Researcher: The target is a pyridoxamine 5'-phosphate oxidase family protein from a Chloroflexota bacterium, possibly a single domain of it, and the design is an 87-residue minibinder.

Target sequence: MGVTIGNELSTEVLALLQGDRAIVLATVDDQGWPDTAPFSWAVAVDLKTVRVAVNEQVETLRNIRRNGRVRLCVTGGGMTVSVRGHARVVREHMTSTPLATAMVEIHVDEVKNDDVMGRVDGEKLRWDRRHAVAADAAVVAELRSVG

Starting design: MSVLERFREFLEEEYPDLSEETIDRLVDIFEDWVDDPDARSDEEELRKVLNKLAGIIADAYGDGSQDSLTAAFYGLYDFAQDFLAEQ

The two are predicted to dock like this:
């Protein structure tokens, strides 16, 4: 059982969420079931705010438009935390990439420590980055830039 | 080797689990773009066709996941840009 540790990200979790680590985002599908998907373009912009670049073709975006209640799992640096929050689309069409992508902003409501995962570091999703290296930096910069 | 033959080889190498039917469908869509000089000169048309192809690839691999879509899109984007640079 996880232990609620507050309503803000720790500075350690913020340091993990820099757009280069896969997180698992749980959303609610149109039948009320949990739906999970991994995202690598996820940035903690402050202790209460996570922004995620979400492709317009994935079910996750449709789920968020219907129901903003989300939870994300962050693993790495010897920790596992679960973050509950409310997500909304704050930019319909990100301009830093030709990929059809929306910006989702998650307001952090609750952070829970999941001690079971404390010995397993998370791994980045493996894909051929030679085609997208410049896009990673531009996308992360856009995620950070929204006021 | 034609750009369509090169595209088929690219798909077979990068996505070895795609069915021949799916590869044929992807090649047909790409051929329509290749054969349309107006579409080839229009960045928005390139973006549309590549997002469509990436969606088909990601769906065929069974998950439609964002990272699968992203990887597919950028692989296709670089392939298409290399072809355009050769013209």
């Amino acid at each position: 059982m996880g232990v609620t540790i507050g309503n803000e990200l720790s500075t350690e979790v913020l340091a993990l969420l820099q757009g280069d680590r896969a997180i698992v985002l749980a959303t609610v599908d149109d039948q009320g079931w949990p739906d999970t998907a991994p995202f690598s373009w996820a940035v903690a912009v402050d202790l209460k705010t996570v922004r995620v670049a979400v492709n317009e073709q994935v079910e996750t975006l449709r789920n968020i438009r219907r129901n903003g209640r989300v939870r994300l799992c962050v693993t790495g640096g010897g920790m596992t935390v679960s973050v509950r929050g409310h997500a909304r689309v704050v930019r319909e069409h990100m301009t830093s990439t030709p990929l059809a992508t929306a910006m989702v902003e998650i307001h952090v409501d609750e952070v829970k420590n999941d001690d079971v995962m404390g010995r397993v570091d998370g791994e980045k999703l493996r894909w051929d980055r030679r085609h997208a290296v410049a896009a990673d930096a531009a996308v992360v910069a856009e995620l950070r830039s929204v006021g | 080797m034609s750009v369509l033959e090169r595209f088929r080889e690219f798909l077979e190498e990068e996505y070895p689990d795609l069915s021949e039917e799916t590869i044929d469908r992807l090649v047909d869509i790409f051929e329509d773009w290749v054969d349309d000089p107006d579409a080839r000169s229009d960045e928005e048309e390139l973006r549309k066709v590549l997002n469509k192809l990436a969606g088909i690839i990601a769906d065929a691999y069974g998950d439609g996941s964002q990272d699968s879509l992203t990887a597919a899109f950028y692989g296709l984007y670089d392939f298409a840009q290399d072809f355009l640079a050769e013209q």

How does it sit?

Modeller: No binding has been measured; every structure and outcome here is a computed prediction. The binder's fifth helix makes most of the contact. Its Q66 reaches a target strand at A53 to N55, D67 hydrogen-bonds to target S40, and F73, Y74 and Y77 gather around target P98. From the fourth helix, N51 hydrogen-bonds to the target's backbone, while E14 in the first forms a salt bridge with target R130.

Researcher: The first trial is Q66N/A71D, both in the fifth helix. Does predicted binding go up, down or stay flat?

Modeller: Up, making this the running best. The shorter N66 keeps the hydrogen bonds to the backbone of target A53 and N55. Where A71 simply rested against target W127, D71 hydrogen-bonds to it and pairs with target R129, as binder D67 now does too. Acid probably suits this arginine-bearing loop, though the mutations' effects cannot be separated.

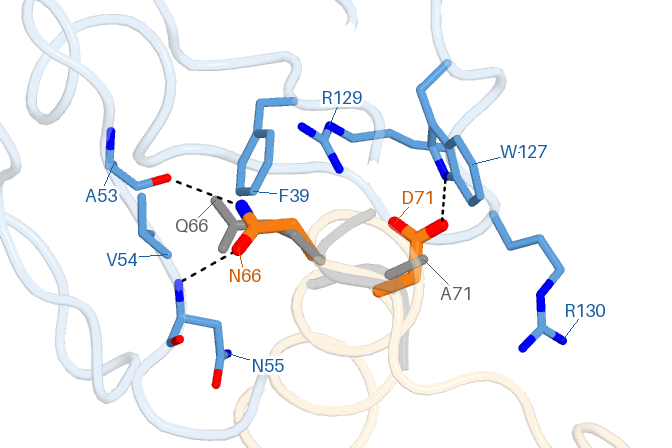
Q66N/A71D near target F39, N55, W127 and R129, with old side chains gray, new ones orange and target residues blue. Only one of the repeated predictions is pictured each time, with dashes for its possible hydrogen bonds; only those that persist from model to model count as bonds in the text.

Researcher: Might T70L/D71S, on that new design, be expected to bind more poorly?

Modeller: Yes, far more poorly, with no reliable placement on the target. T70 nestles against target W41, L99 and V133, where leucine may be too large, and serine cannot keep D71's salt bridge. Either could be responsible.

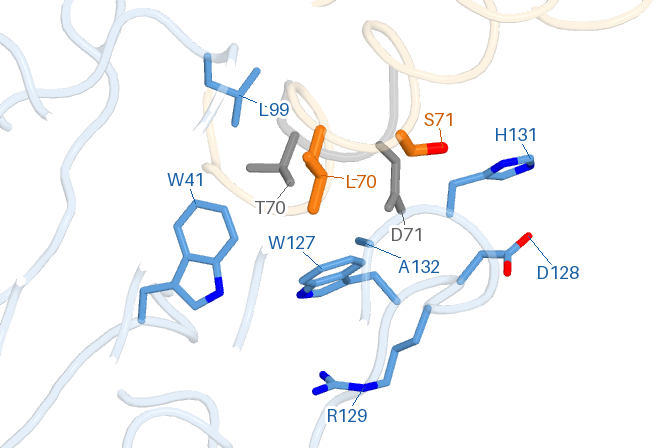
T70L/D71S beside target W41, L99, W127 and R129.

Researcher: Is the binder improved by L69P/G75P?

Modeller: It appears not; predicted binding worsens sharply, and the complex becomes uncertain. L69 lies against target N55, and G75 grazes target H131. Proline lacks the backbone NH that a helix needs, so these substitutions probably distort the main binding helix.

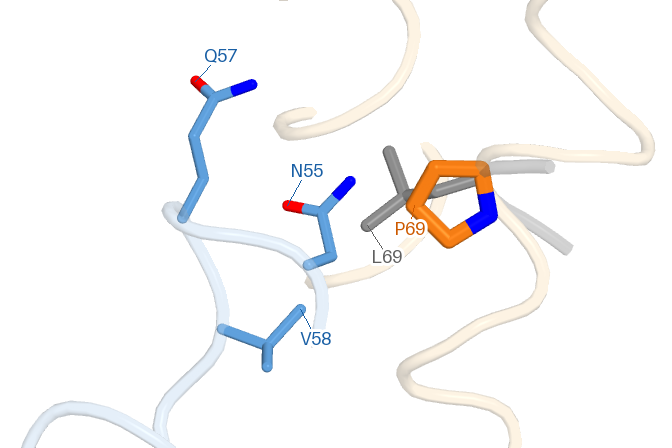
L69P near target N55, Q57 and V58.

Researcher: Which way does D67R move the prediction?

Modeller: Far down, leaving no dependable binding mode. D67 hydrogen-bonds to target S40, touches W127 and pairs with R129. Arginine puts a long, positive side chain beside that target arginine, so repulsion and crowding are both plausible.

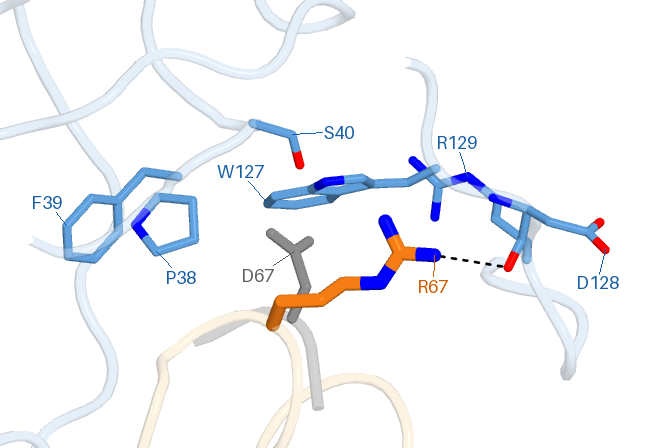
D67R among target S40, W127 and R129.

Researcher: Should we expect poorer binding from S68F/Y74T/G75N?

Modeller: Yes, much poorer, and the binder finds no convincing position. Threonine removes the tyrosine that hydrogen-bonds to target T97 and packs against V133. The other mutations enlarge residues that only brush target W127 and H131. The cost cannot be assigned to any one of them.

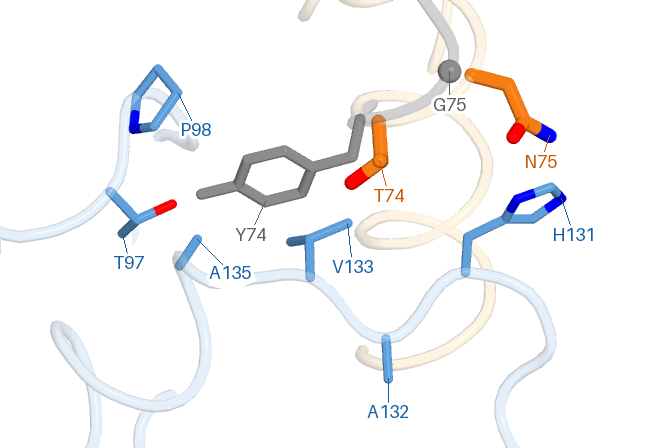
Y74T and G75N near target T97, H131 and V133.

Researcher: Does D71T alone improve the binder?

Modeller: Apparently not; predicted binding falls steeply, without a trustworthy complex. Threonine gives up the charge that pairs with target R129, next to the hydrogen bond with W127. Since the starting design docks with alanine here, threonine's branched shape may also fit badly in the helix.

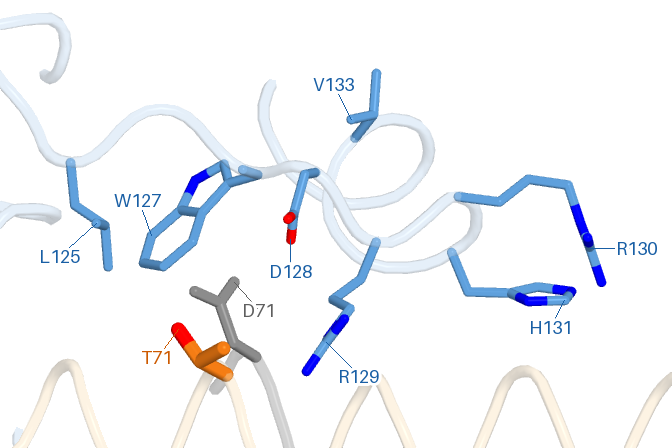
D71T beside target W127, R129 and R130.

Researcher: Up, down or flat for Y74R?

Modeller: Down a long way in the prediction, with no settled placement. Arginine replaces the ring that lies against target V133 and presents a hydroxyl to T97. A flexible cation probably fills that space poorly, particularly near the target's arginine-bearing loop.

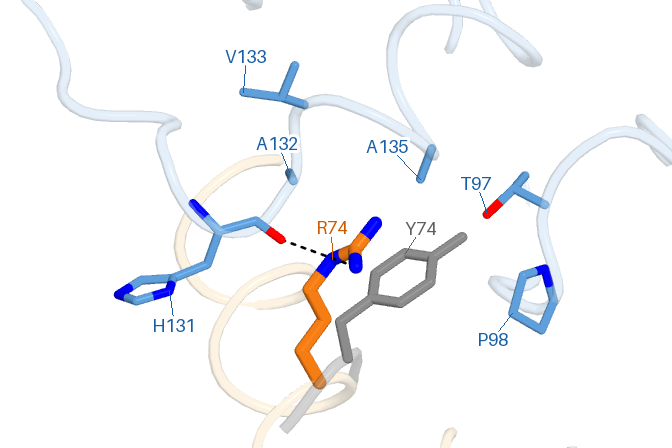
Y74R near target T97, P98 and V133.

Researcher: Might N66F weaken binding?

Modeller: Yes, a large loss is expected, and the docking becomes unreliable. Phenylalanine could in principle pack against target F39, but it cannot hydrogen-bond to the backbone of A53 and N55. Both asparagine and glutamine can, which suggests the amide matters.

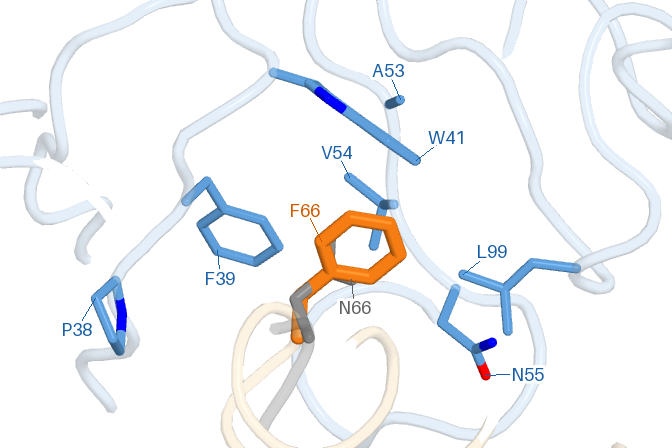
N66F among target F39, A53 and N55.

Researcher: Is N66A/F73M an improvement?

Modeller: It seems not; modelled binding is far worse, with no clear arrangement of the two proteins. Alanine removes that same amide, while methionine replaces the ring resting on target P98 and L99. Both losses could contribute.

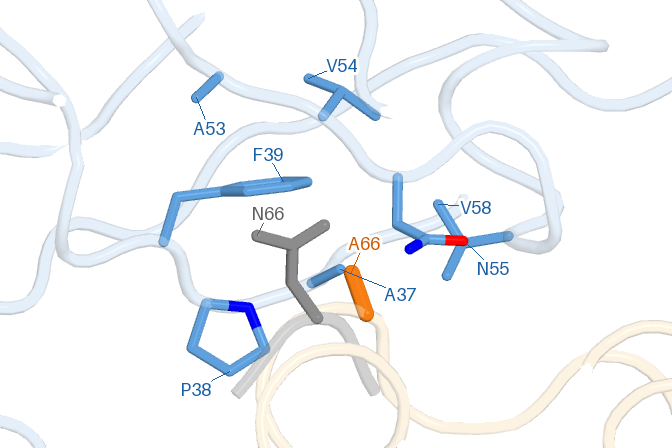
N66A near target F39, A53 and N55.

Researcher: How does N66Q/D67T/F73Y affect predicted binding?

Modeller: It goes down. Q66 retains the backbone hydrogen bonds, and Y73 still covers target P98 and L99. T67 touches target W127 but loses the links to S40 and R129, and binder Y74 loses its bond to target T97. I suspect D67T most, although this trial does not isolate it.

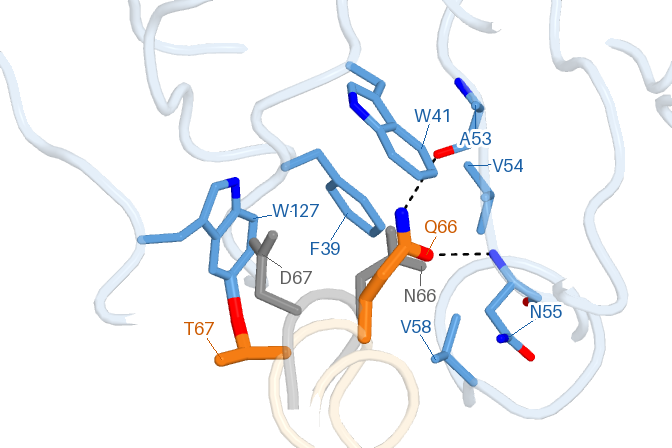
N66Q and D67T near target F39, N55 and W127.

Researcher: Would N66Y/Y77F be expected to bind more poorly?

Modeller: Yes, by a wide margin, and no placement is convincing. Position 66 again trades its amide for a ring. F77 keeps the ring that lies on target P98 and drops only a hydroxyl, so the N66F result makes N66Y the likelier cause.

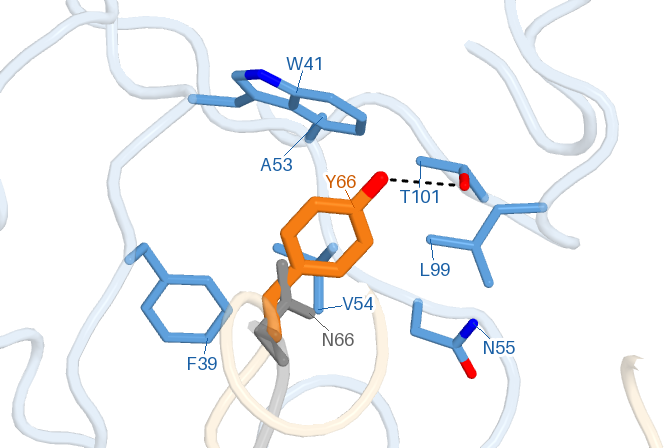
N66Y among target F39, W41, A53 and N55.

Researcher: Does E14Q/G75T make a better binder?

Modeller: It appears not; predicted binding worsens. E14 has a salt bridge with target R130 and a hydrogen bond to H131, whereas neutral Q14 only skims them. T75 gains packing against target H131, but binder Y74 slips off target V133. The lost charge pair may outweigh the new contact.

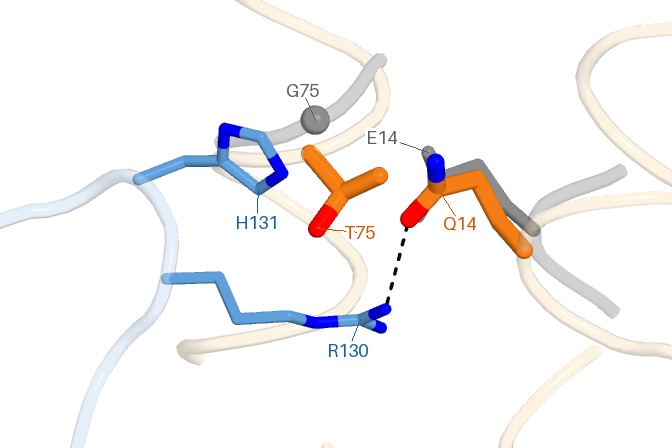
E14Q/G75T beside target R130 and H131.

Researcher: What about G64V, in the loop before the fifth helix: up, down or flat?

Modeller: Up, by prediction, so it joins the running best. Glycine hardly reaches target V58, while valine packs against Q57 and may also stiffen the binder's loop. The gain comes even though binder N51 loses its packing on target A100, and Y74 its hydrogen bond to target T97.

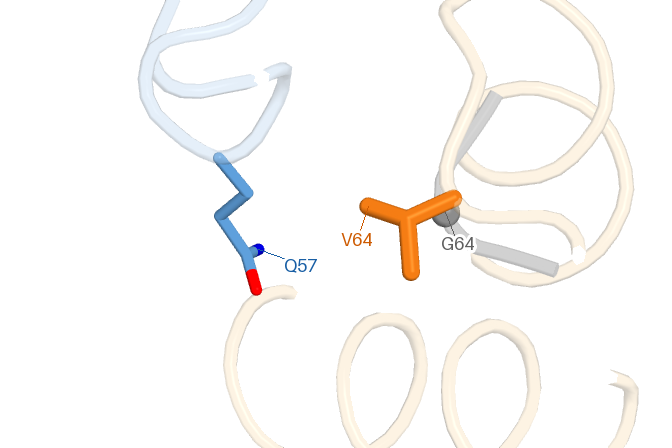
G64V beside target Q57.

Researcher: Might R47A/S65R/D78N bind more poorly than that?

Modeller: No; it should bind better, and all three mutations carry forward. A47 still touches target P98, and R65, in the loop, makes only glancing contact, much like serine. D78 has no lasting contact in the previous design, but N78 hydrogen-bonds to the backbone of target A132. Binder F10 now meets target H131, and Y74 regains its bond to T97, though D67 loses its salt bridge to target R129. No single mutation can take the credit.

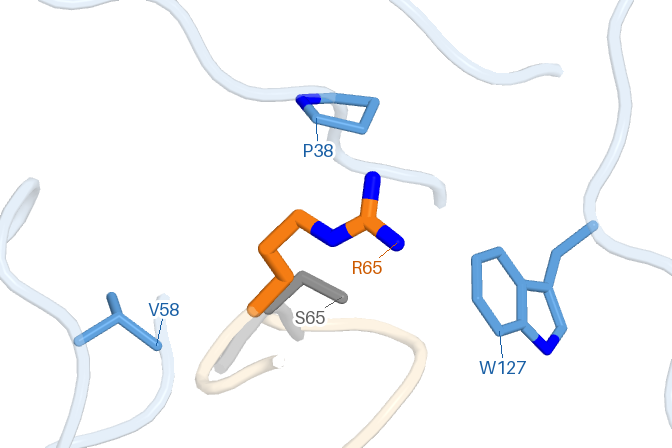
S65R near target P38, V58 and W127.

Researcher: Is the binder improved by F10H/D67S/T70N?

Modeller: It appears not; the predicted loss is large. H10, in the first helix, lets go of target H131, and S67 loses the hydrogen bonds to target S40. N70 gains one to target N55 but leaves W41. Binder D71 also makes new backbone bonds, so extra hydrogen bonds seemingly need not compensate for those given up.

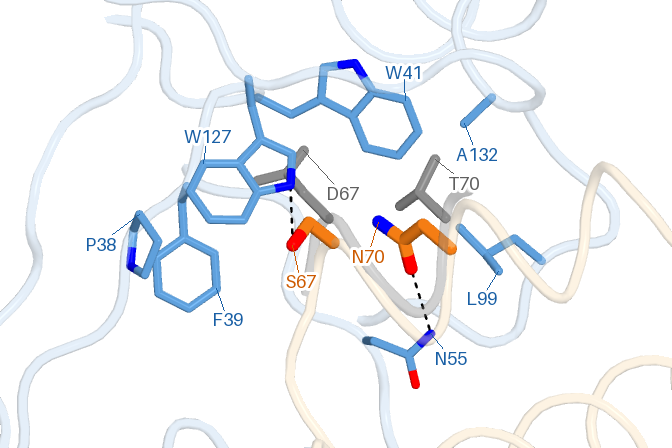
T70N and D67S near target F39, W41, N55 and W127.

Researcher: Which direction does F10L/A72I take the prediction?

Modeller: Up, and this becomes the running best. L10 gives up the contact with target H131, and position 72, in the fifth helix, has no persistent target contact before or after. Elsewhere, binder R65 gains a salt bridge with target D35, while T70 leaves target W41. Repacking within the binder is possible, but the mutated residues' own contacts don't explain the gain.

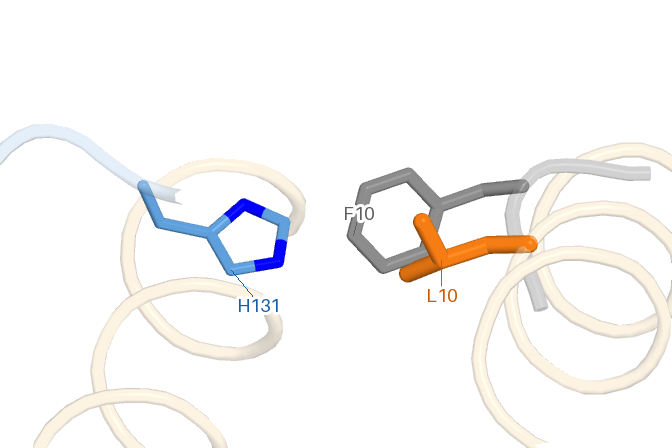
F10L near target H131.

Researcher: Is poorer binding expected with E14R/N51D?

Modeller: Yes, considerably poorer. R14 touches target H131 but loses the salt bridge to R130. D51 keeps the backbone hydrogen bond with target Q57 and loses those to P98 and A100, plausibly because aspartate cannot donate to backbone carbonyls. Binder R65 also parts from target D35. Either mutation could drive the loss.

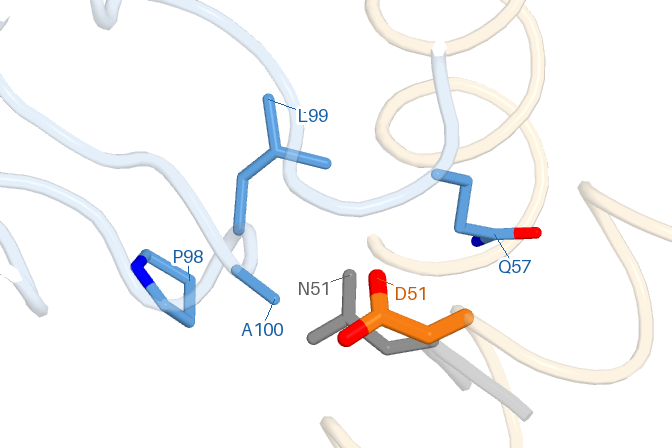
N51D beside target Q57, P98, L99 and A100.

Researcher: Does L69K improve the binder?

Modeller: Apparently not; predicted binding drops a great deal. Lysine still lies against target N55, but contacts shift elsewhere: binder N51 loses its bond to target Q57, E14 its bond to H131, and Y74 its packing on V133. Some new packing appears, yet a charge here may unsettle how the helix sits.

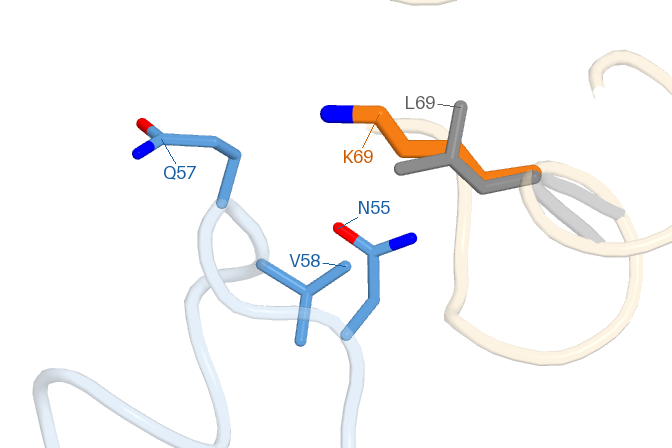
L69K near target N55, Q57 and V58.

Researcher: Which design comes out best overall?

Modeller: The one carrying F10L/R47A/G64V/S65R/Q66N/A71D/A72I/D78N. It is predicted to bind far better than the start, with a confidently modelled interface.

Final design: MSVLERFRELLEEEYPDLSEETIDRLVDIFEDWVDDPDARSDEEELAKVLNKLAGIIADAYGDVRNDSLTDIFYGLYNFAQDFLAEQ

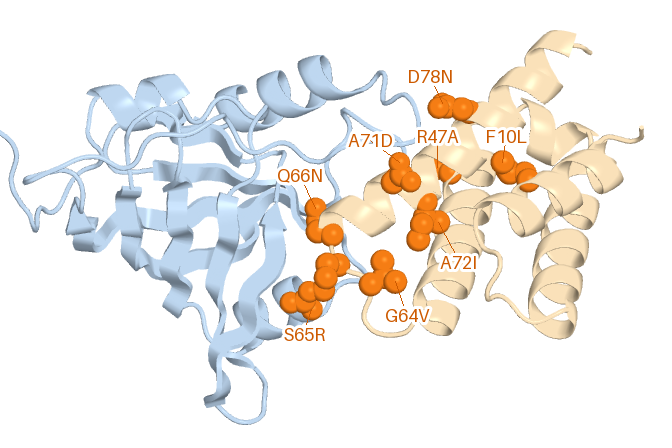
The whole final complex, with the target pale blue, the binder pale orange and side chains that differ from the start as orange spheres.

Researcher: So what does this target want from a binder?

Modeller: The predictions favor an unbroken helix with an amide at binder position 66 for the target's backbone around N55, and aspartates at 67 and 71. In the final design, D67 hydrogen-bonds to target S40, while D71 pairs with target R130 and bonds to the backbone of R130 and H131. Leucine at binder position 69 suits target N55, and tyrosine at 74 suits T97 and V133.

With less certainty, because they were changed only alongside other residues, the predictions favor binder E14 facing target R130, N51 donating to the backbone at target P98 and A100, a compact T70, and rings at 73 and 77 over target P98. At the edges, binder V64 helps on its own, while R65 and N78 supply polar contacts in the best design.

They disfavor prolines in the binding helix, a ring at 66, threonine at 71, and positive charge at 67, 69 or 74.